Designing a minibinder against a bacterial polyketide cyclase / dehydrase and lipid transport protein

Target sequence: MSCYNSVIVPAAIDDVWNEIRNFHRLDWGRPFITSVKAVGGLPGDCVGAKRVLNGAFEETLLDLDDANYSMQYSIDDGPEPVSQSSVSNYLGQIQLLPVTSDNTTFAQWMSEYTADDPQLVADFCNPIYAALLEALRDHFTAA

Starting binder sequence: QSALSEEEKRREMKRIARFYRRIRKRAEDGKIDEDDFEEMIRHYVNFFFGDDEEEEEEARRRVR

Predicted starting complex, target first:
């Protein structure tokens, strides 16, 4: 089962990537991301970095590809319906692609998972990812 | 930090209302117990309005 969301960000891809590539820094996710706690001592650009978002979503950075503008992470635990008892192998990916005609950025947020109730997980997660991508777009629009 | 515009408030309320209807149906069908139902709604409302206490309280009243 999977989630998919996308947005156009009115900024050049390197500017967008530099804003999002630090796993521990989600200023672009306000007002929805209200806290980010770095766990385990690794920097936010180091594979294995762990974070807790809003005191609830526990995540690990699995891959950071600066050449291709791609970040992959796992949700290790969270509230229902994305708790470790309700989902397994929850993988998230943010991918940026350049829109060369106007020097903007196509941003995608994807996920794959196994769950007892896969549609409930999608109903929960898709609007969250959509809101966070809108926040990313607005972060660069308000600037 | 940033206050939501009136358009943003309406958009977020529509998302919450849609989610509420979907999980209410699941709860009515016995697919979600009542404790999990309440917890999911609380987290969902807090996510969309957690940085604006006045709007969070209003959103909670509206989904009741």
């Amino acid at each position: 089962m999977s989630c998919y969301n996308s947005v156009i960000v009115p900024a050049a891809i390197d500017d967008v990537w530099n804003e999002i590539r630090n796993f521990h820094r989600l200023d672009w996710g306000r007002p929805f991301i209200t806290s980010v706690k770095a766990v385990g001592g690794l920097p936010g650009d180091c594979v294995g970095a762990k974070r807790v978002l809003n005191g609830a979503f526990e995540e690990t950075l699995l891959d950071l590809d600066d050449a291709n503008y791609s970040m992959q992470y796992s949700i290790d635990d969270g509230p229902e319906p994305v708790s470790q008892s309700s989902v397994s192998n929850y993988l998230g990916q943010i991918q940026l692609l350049p829109v060369t005609s106007d020097n903007t950025t196509f941003a995608q947020w994807m996920s794959e998972y196994t769950a007892d109730d896969p549609q409930l997980v999608a109903d929960f997660c898709n609007p969250i990812y959509a809101a966070l991508l809108e926040a990313l777009r607005d972060h660069f629009t308000a600037a | 930090q940033s206050a939501l515009s009136e358009e943003e408030k309406r958009r977020e309320m529509k998302r919450i209302a849609r989610f509420y209807r979907r999980i209410r149906k699941r709860a009515e069908d016995g697919k979600i117990d009542e404790d999990d139902f309440e917890e999911m709604i609380r987290h969902y409302v807090n996510f969309f309005f957690g940085d604006d206490e006045e709007e969070e309280e209003e959103a909670r009243r509206r989904v009741r």

All structures and binding effects described here are computed predictions, not experimental measurements.

Round 1. How does the starting binder respond to asparagine in place of both Arg11 and Glu12, and leucine in place of Met40?

Result: A large predicted loss. Arg11 originally forms a salt bridge with target Glu134, Glu12 lies against target Phe32, and Met40 meets target Glu80, Pro81 and Leu120. The variant cannot be placed reliably, and no single mutation can be blamed.

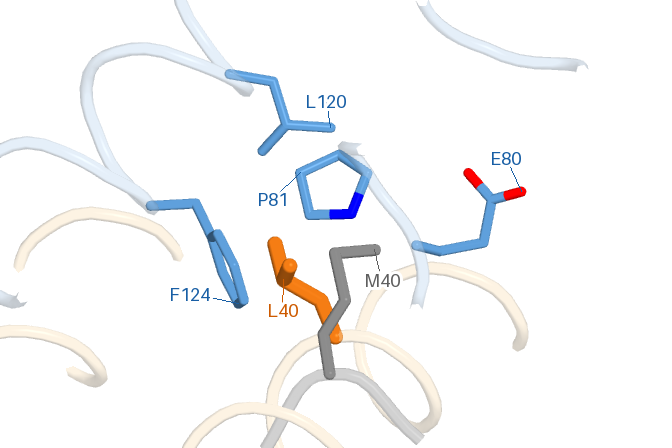
Leucine (orange) in place of Met40 (gray), with target Glu80, Pro81, Leu120 and Phe124 in blue. Only one of the repeated predictions is pictured each time, with dashes for its possible hydrogen bonds; the text follows the consensus of the predictions, so the two can differ.

Round 2. What about tryptophan in place of Gln1, threonine in place of Arg22 and phenylalanine in place of Ile32?

Result: Predicted affinity falls sharply, and the binding position becomes uncertain. Before mutation, Gln1 touches target Arg30, Ile32 grazes target Leu120, and Arg22 pairs with target Asp123. Uncharged threonine cannot keep that salt bridge, which may contribute.

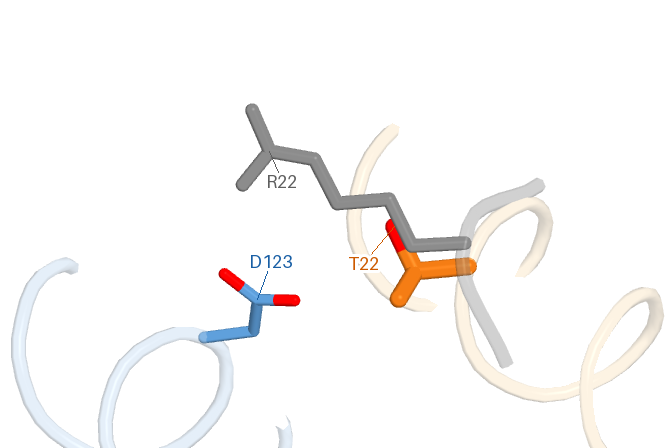
Threonine in place of Arg22, beside target Asp123.

Round 3. What does leucine in place of Phe47 do alone?

Result: It is predicted to impair binding severely, leaving no dependable pose. The original ring rests among target Phe32, Ile128 and Leu132. Since leucine is also hydrophobic, this patch probably needs the ring's size and flat shape too.

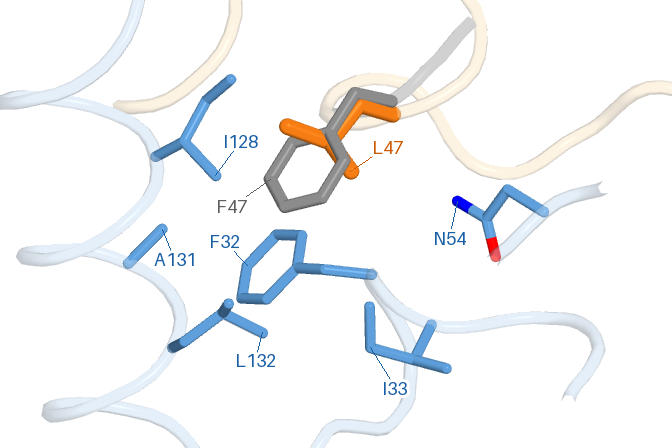
Leucine in place of Phe47, among target Phe32, Ile128 and Leu132.

Round 4. What follows from tyrosine in place of both Met40 and Phe47, with lysine in place of His43?

Result: The modelled interface deteriorates greatly, with no clear docking arrangement. The mutations add bulk near target Pro81, charge where His43 meets target Pro79, and a hydroxyl in the hydrophobic surroundings of Phe47. Any of these could be costly.

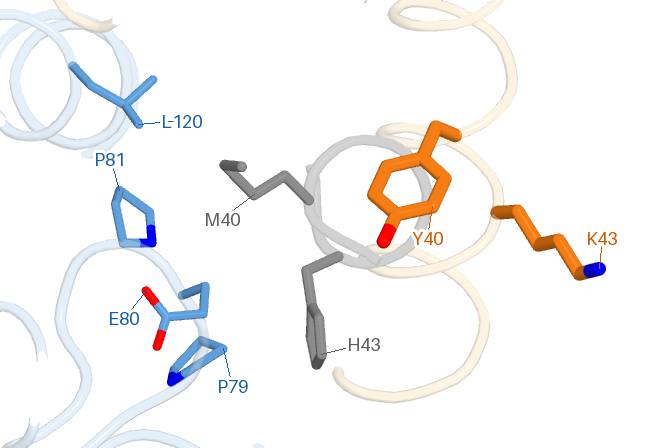
Tyrosine in place of Met40 and lysine in place of His43, overlaid on the earlier pose near target Pro79, Glu80 and Pro81.

Round 5. How do histidine in place of Glu8, lysine in place of Arg26 and arginine in place of Asp36 fare?

Result: Predicted affinity falls. His8 removes a negative charge near target Asp138, while Arg36 gains a salt bridge to target Glu80 and a hydrogen bond to target Ser86. However, Arg26 bridges target Asp117 and Asp123, and lysine keeps only the first, perhaps outweighing those additions.

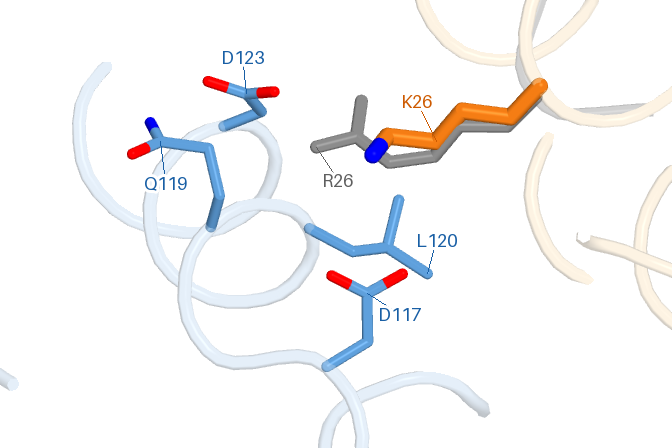
Lysine in place of Arg26, near target Asp117, Leu120 and Asp123.

Round 6. What happens with isoleucine in place of both His43 and Phe47, and valine in place of Phe48?

Result: The predicted loss is large, and the new contacts are uncertain. Phe48 normally covers target Phe32, Pro127, Ile128 and Ala131, adjoining the patch under Phe47. Smaller, branched side chains probably cannot fill the space of both rings.

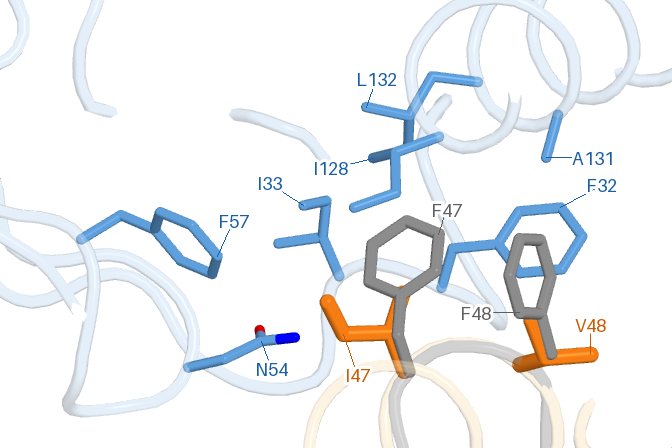
Isoleucine in place of Phe47 and valine in place of Phe48, near target Phe32, Ile128 and Leu132.

Round 7. What comes of phenylalanine in place of Arg15, valine in place of Arg26 and leucine in place of Phe48?

Result: Predicted affinity falls steeply, and no trustworthy pose emerges. The binder gives up a ring and the charges that pair Arg15 with target Glu134 and Arg26 with target Asp117 and Asp123. Both packing and electrostatics may suffer.

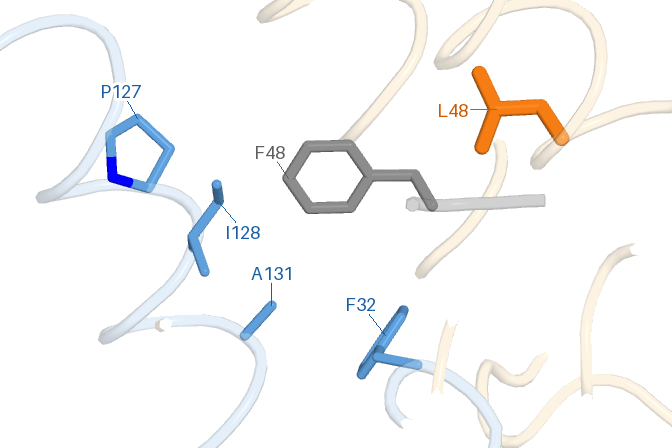
Leucine in place of Phe48, overlaid on the earlier pose beside target Phe32, Pro127, Ile128 and Ala131.

Round 8. And isoleucine in place of both Ser2 and Arg26, with leucine in place of Phe48?

Result: Again a large predicted loss, without a settled pose. Keeping Arg15 is not enough. Ser2 has no stable target contact, so suspicion rests on positions 26 and 48.

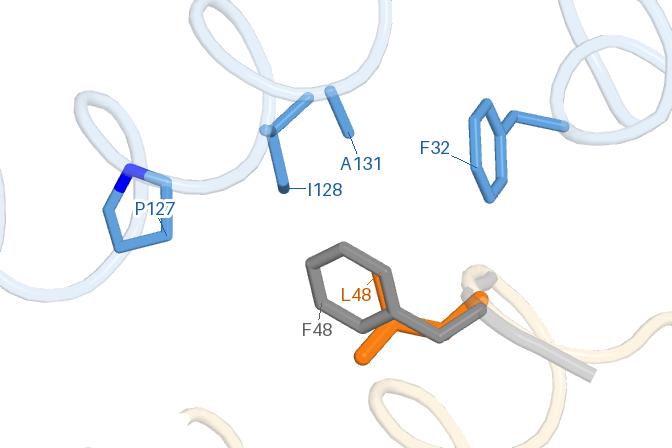
Leucine in place of Phe48, superimposed on the earlier pose with target Phe32, Pro127, Ile128 and Ala131.

Round 9. What is the effect of tryptophan in place of Leu4, leucine in place of Glu12 and asparagine in place of Arg22?

Result: The modelled interface deteriorates. Whereas Leu4 only brushes target Pro31, Trp4 reaches target Phe32 and Glu134 and hydrogen-bonds to target Asp138. But position 12 loses its packing against target Phe32, and Asn22 trades the salt bridge with target Asp123 for a hydrogen bond. Those changes may cost more than tryptophan supplies.

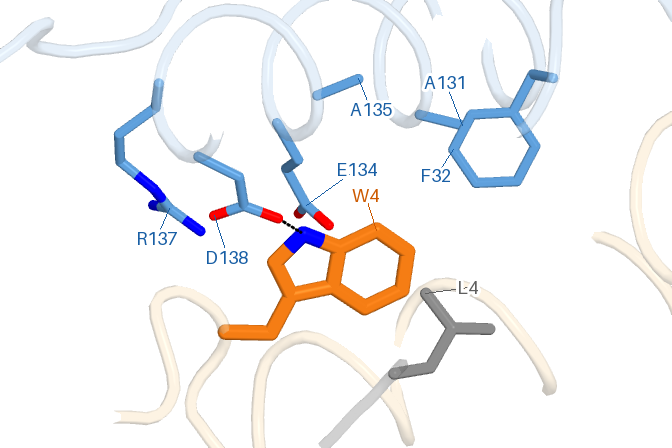
Tryptophan in place of Leu4 near target Phe32, Glu134 and Asp138, with the old binder overlaid on the new pose.

Round 10. What does glutamine in place of Glu8 do alone?

Result: Predicted affinity rises, and this variant becomes the current lead. Glu8 sits near the negatively charged target Asp138. Glutamine is similar in size but neutral, and only skims target Pro31 and Phe32, so relief of repulsion is the likely explanation.

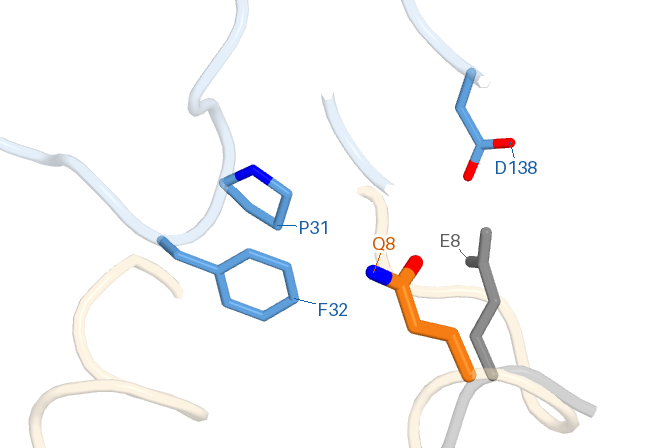
Glutamine in place of Glu8, near target Pro31, Phe32 and Asp138.

Round 11. How does the current lead respond to serine in place of Glu12, valine in place of Met40 and asparagine in place of His43?

Result: A large predicted gain, and all three mutations are carried forward. Ser12 removes a negative charge near target Glu134. Val40 keeps methionine's partners and adds target Phe124. Asn43 retains target Pro79, also meets target Phe124, and hydrogen-bonds to the backbone of target Glu80. Although Arg22 and Arg26 lose some packing, less repulsion and a closer fit of the second helix plausibly compensate. The credit belongs to the set.

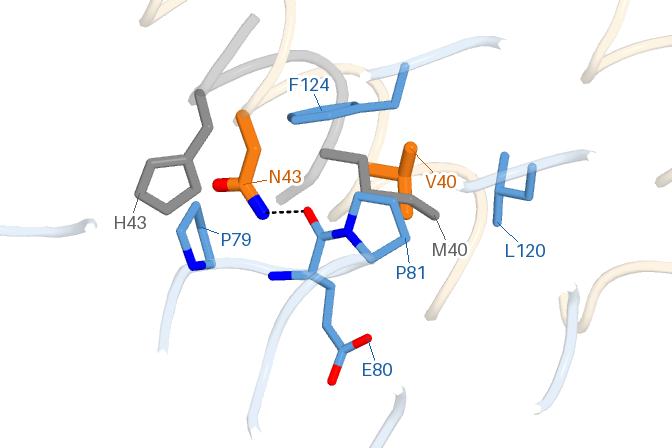
Valine in place of Met40 and asparagine in place of His43, near target Pro79, Glu80 and Phe124.

Round 12. What about methionine in place of Phe19, lysine in place of Glu39 and tyrosine in place of Phe48?

Result: Together they are predicted to impair binding. Met19 keeps target Asp123 and Phe124 but loses target Leu120. Lys39 touches target Glu80, as glutamate does, without forming a salt bridge. Tyr48 keeps target Phe32 but loses target Ile128, perhaps because its hydroxyl suits this nonpolar surface poorly.

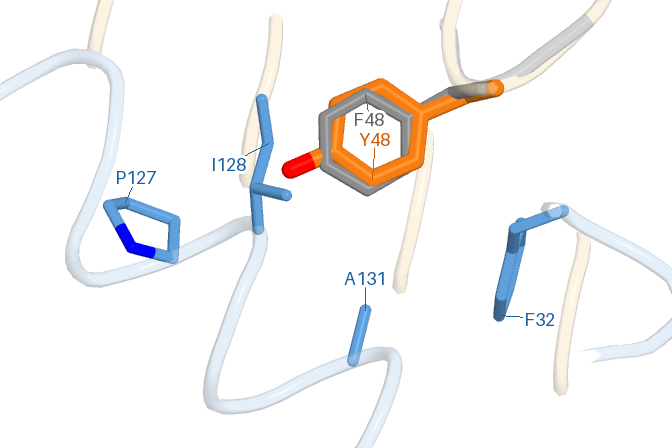
Tyrosine in place of Phe48, beside target Phe32, Pro127, Ile128 and Ala131.

Round 13. What follows from lysine in place of Ile32, asparagine in place of Tyr44 and isoleucine in place of Phe47?

Result: Predicted affinity falls sharply, and the binder's placement is unreliable. In the current lead, Ile32 contacts target Leu120, while Tyr44 lies over target Phe124 and Pro127. Making both more polar while removing the Phe47 ring probably strips away too much hydrophobic contact.

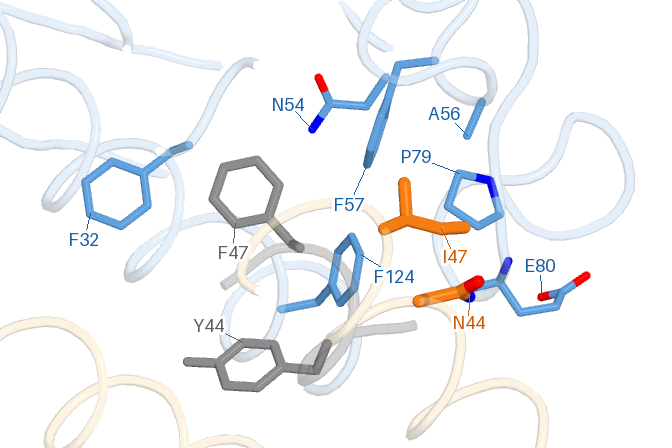
Isoleucine in place of Phe47 and asparagine in place of Tyr44, with target Phe32, Phe57 and Phe124.

Round 14. How do leucine in place of both Arg26 and Phe48, and aspartate in place of Glu39, fare?

Result: The modelled interface deteriorates greatly. Leu26 forfeits the salt bridge to target Asp117, the shorter Asp39 no longer holds contact with target Glu80, and Leu48 merely grazes target Phe32 and Ala131. Each weakened contact may contribute.

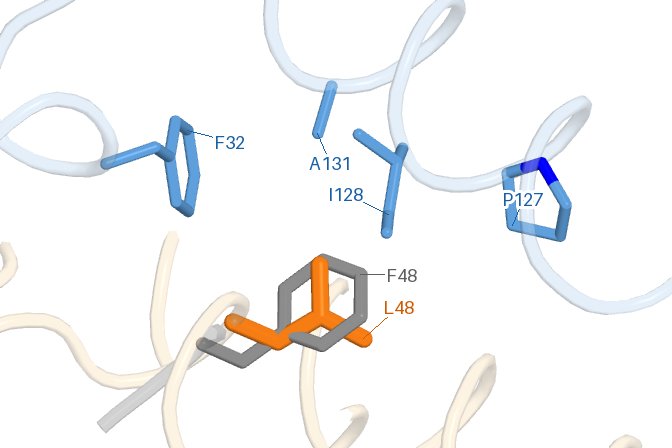
Leucine in place of Phe48, facing target Phe32, Pro127, Ile128 and Ala131.

Round 15. What comes of asparagine in place of Ala3, leucine in place of Tyr44 and phenylalanine in place of Ala59?

Result: The modelled interface improves, and all three join the current lead. Leu44 keeps target Phe124 and exchanges target Pro127 for Ile128. Elsewhere, Arg15 gains packing against target Ala130, Arg22 against target Asp123, and Phe48 against target Pro127. Asn3, like alanine, only brushes target Pro31, and position 59 stays off the interface. Leu44 is therefore the likeliest contributor, though it is not tested alone.

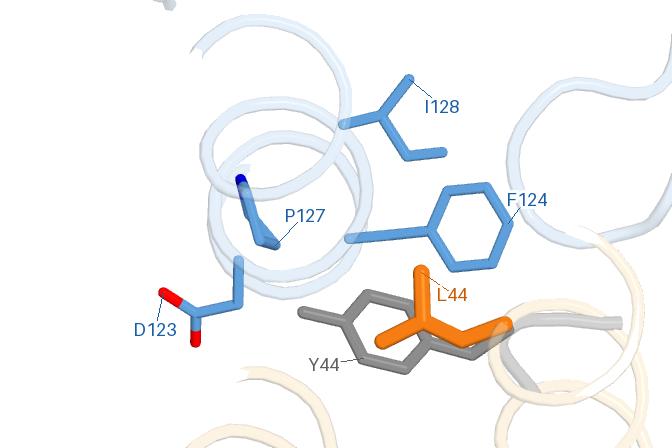
Leucine in place of Tyr44, near target Phe124, Pro127 and Ile128.

Round 16. What happens with leucine in place of Ser2, phenylalanine in place of Arg26 and arginine in place of Lys31?

Result: A large predicted loss. Phe26 cannot form a salt bridge with target Asp117, and Arg31's faint contact there seems no substitute. Leu2 finds no lasting partner, while nearby Leu4 loses its packing against target Pro31 and Phe32.

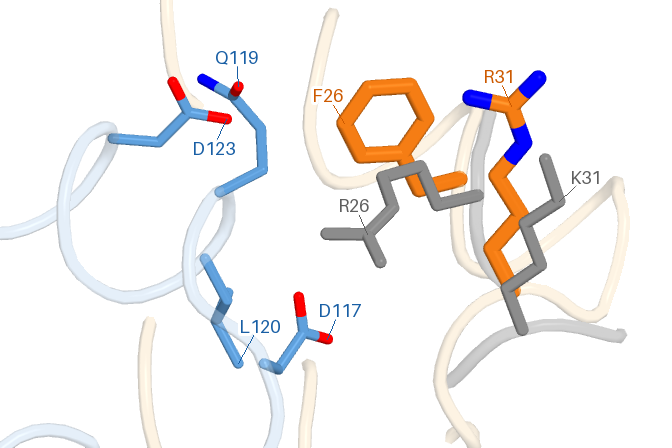
Phenylalanine in place of Arg26 and arginine in place of Lys31, near target Asp117, Gln119 and Asp123.

Round 17. What does phenylalanine in place of Arg11 do alone?

Result: It is predicted to impair binding severely. The salt bridge to target Glu134 disappears, the ring makes no stable contact, and Phe19 shifts from target Leu120 and Phe124 to target Asn126 and Pro127. Despite lying near the positive target Arg137, Arg11 appears to hold the first helix in position.

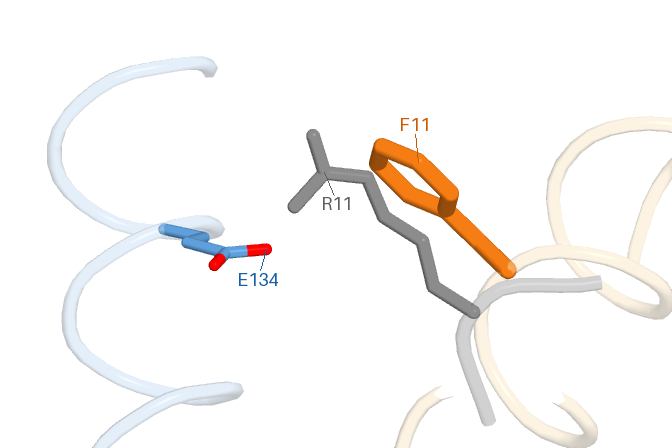
Phenylalanine in place of Arg11, beside target Glu134.

Round 18. And leucine in place of Ser2 by itself?

Result: Predicted affinity is essentially unchanged, and the mutation is not kept. Leu2 gains contact with target Thr34, and Ile23 with target Leu120, to no evident benefit. This suggests that the loss in round 16 involves its other mutations.

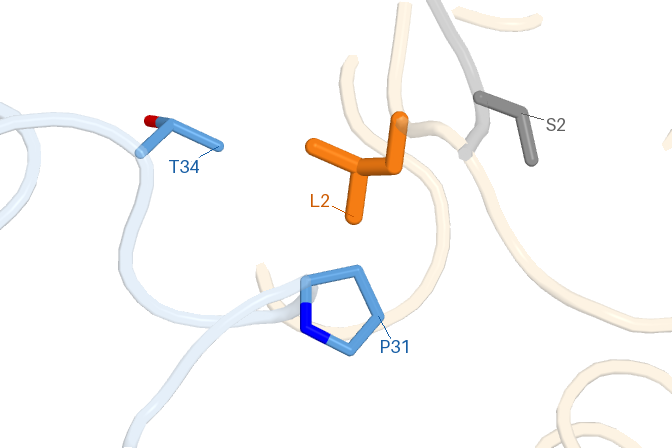
Leucine in place of Ser2, near target Pro31 and Thr34.

Round 19. What is the effect of alanine in place of Asp29, arginine in place of Lys31 and leucine in place of Phe48?

Result: Predicted affinity falls. Positions 29 and 31 lack stable target contacts before and after. Leu48 only skims the surface that phenylalanine covers, which is the likeliest cause, even though Phe47 picks up target Ile33 and Phe57.

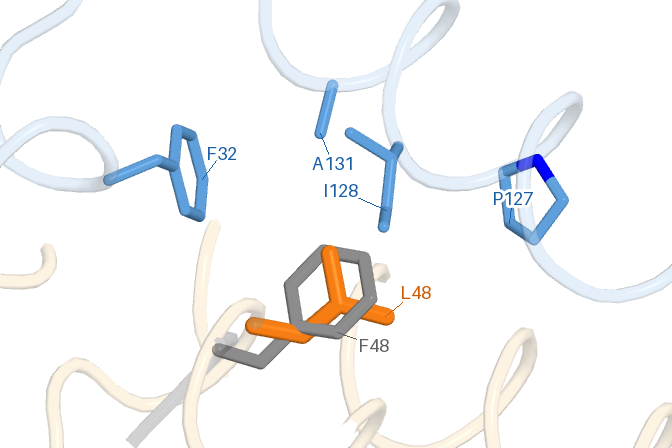
Leucine in place of Phe48, alongside target Phe32, Pro127, Ile128 and Ala131.

The best design overall comes from round 15, with a large predicted gain over the start and a confidently modelled interface. Its new residues are Asn3, Gln8, Ser12, Val40, Asn43, Leu44 and Phe59.

Final binder sequence: QSNLSEEQKRRSMKRIARFYRRIRKRAEDGKIDEDDFEEVIRNLVNFFFGDDEEEEEEFRRRVR

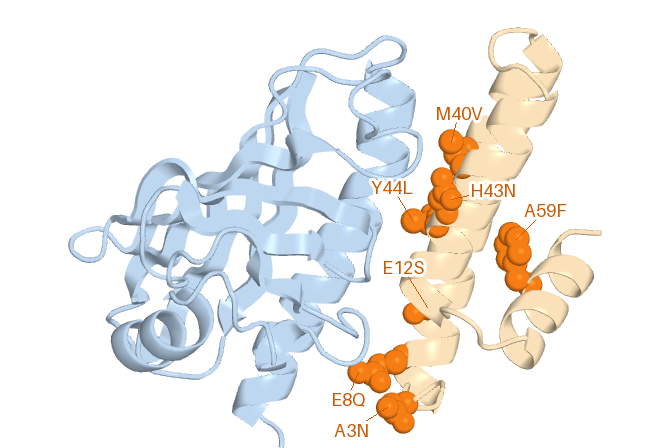
The final complex, with the target pale blue, the binder pale orange and side chains that differ from the start as orange spheres.

What, then, does this target want from a binder? On the first helix, the predictions favor arginines facing acidic residues: Arg11 and Arg15 for target Glu134, Arg22 for target Asp123, and Arg26 for target Asp117. Of these, only Arg11 is tested alone. Between them, Phe19 covers target Leu120 and Phe124. Neutral polar side chains are favored at positions 8 and 12, where glutamate faces a like charge.

On the second helix, the predictions favor phenylalanine at both 47 and 48, against the hydrophobic patch around target Phe32 and Ile128. Compact Val40, hydrogen-bonding Asn43 and aliphatic Leu44 complete the fit near target Glu80 and Phe124, though each is supported only in combination.

The predictions disfavor shrinking or hydroxylating those two rings, replacing the salt-bridging arginines, and counting on extra contacts near the binder's amino terminus to make up the difference.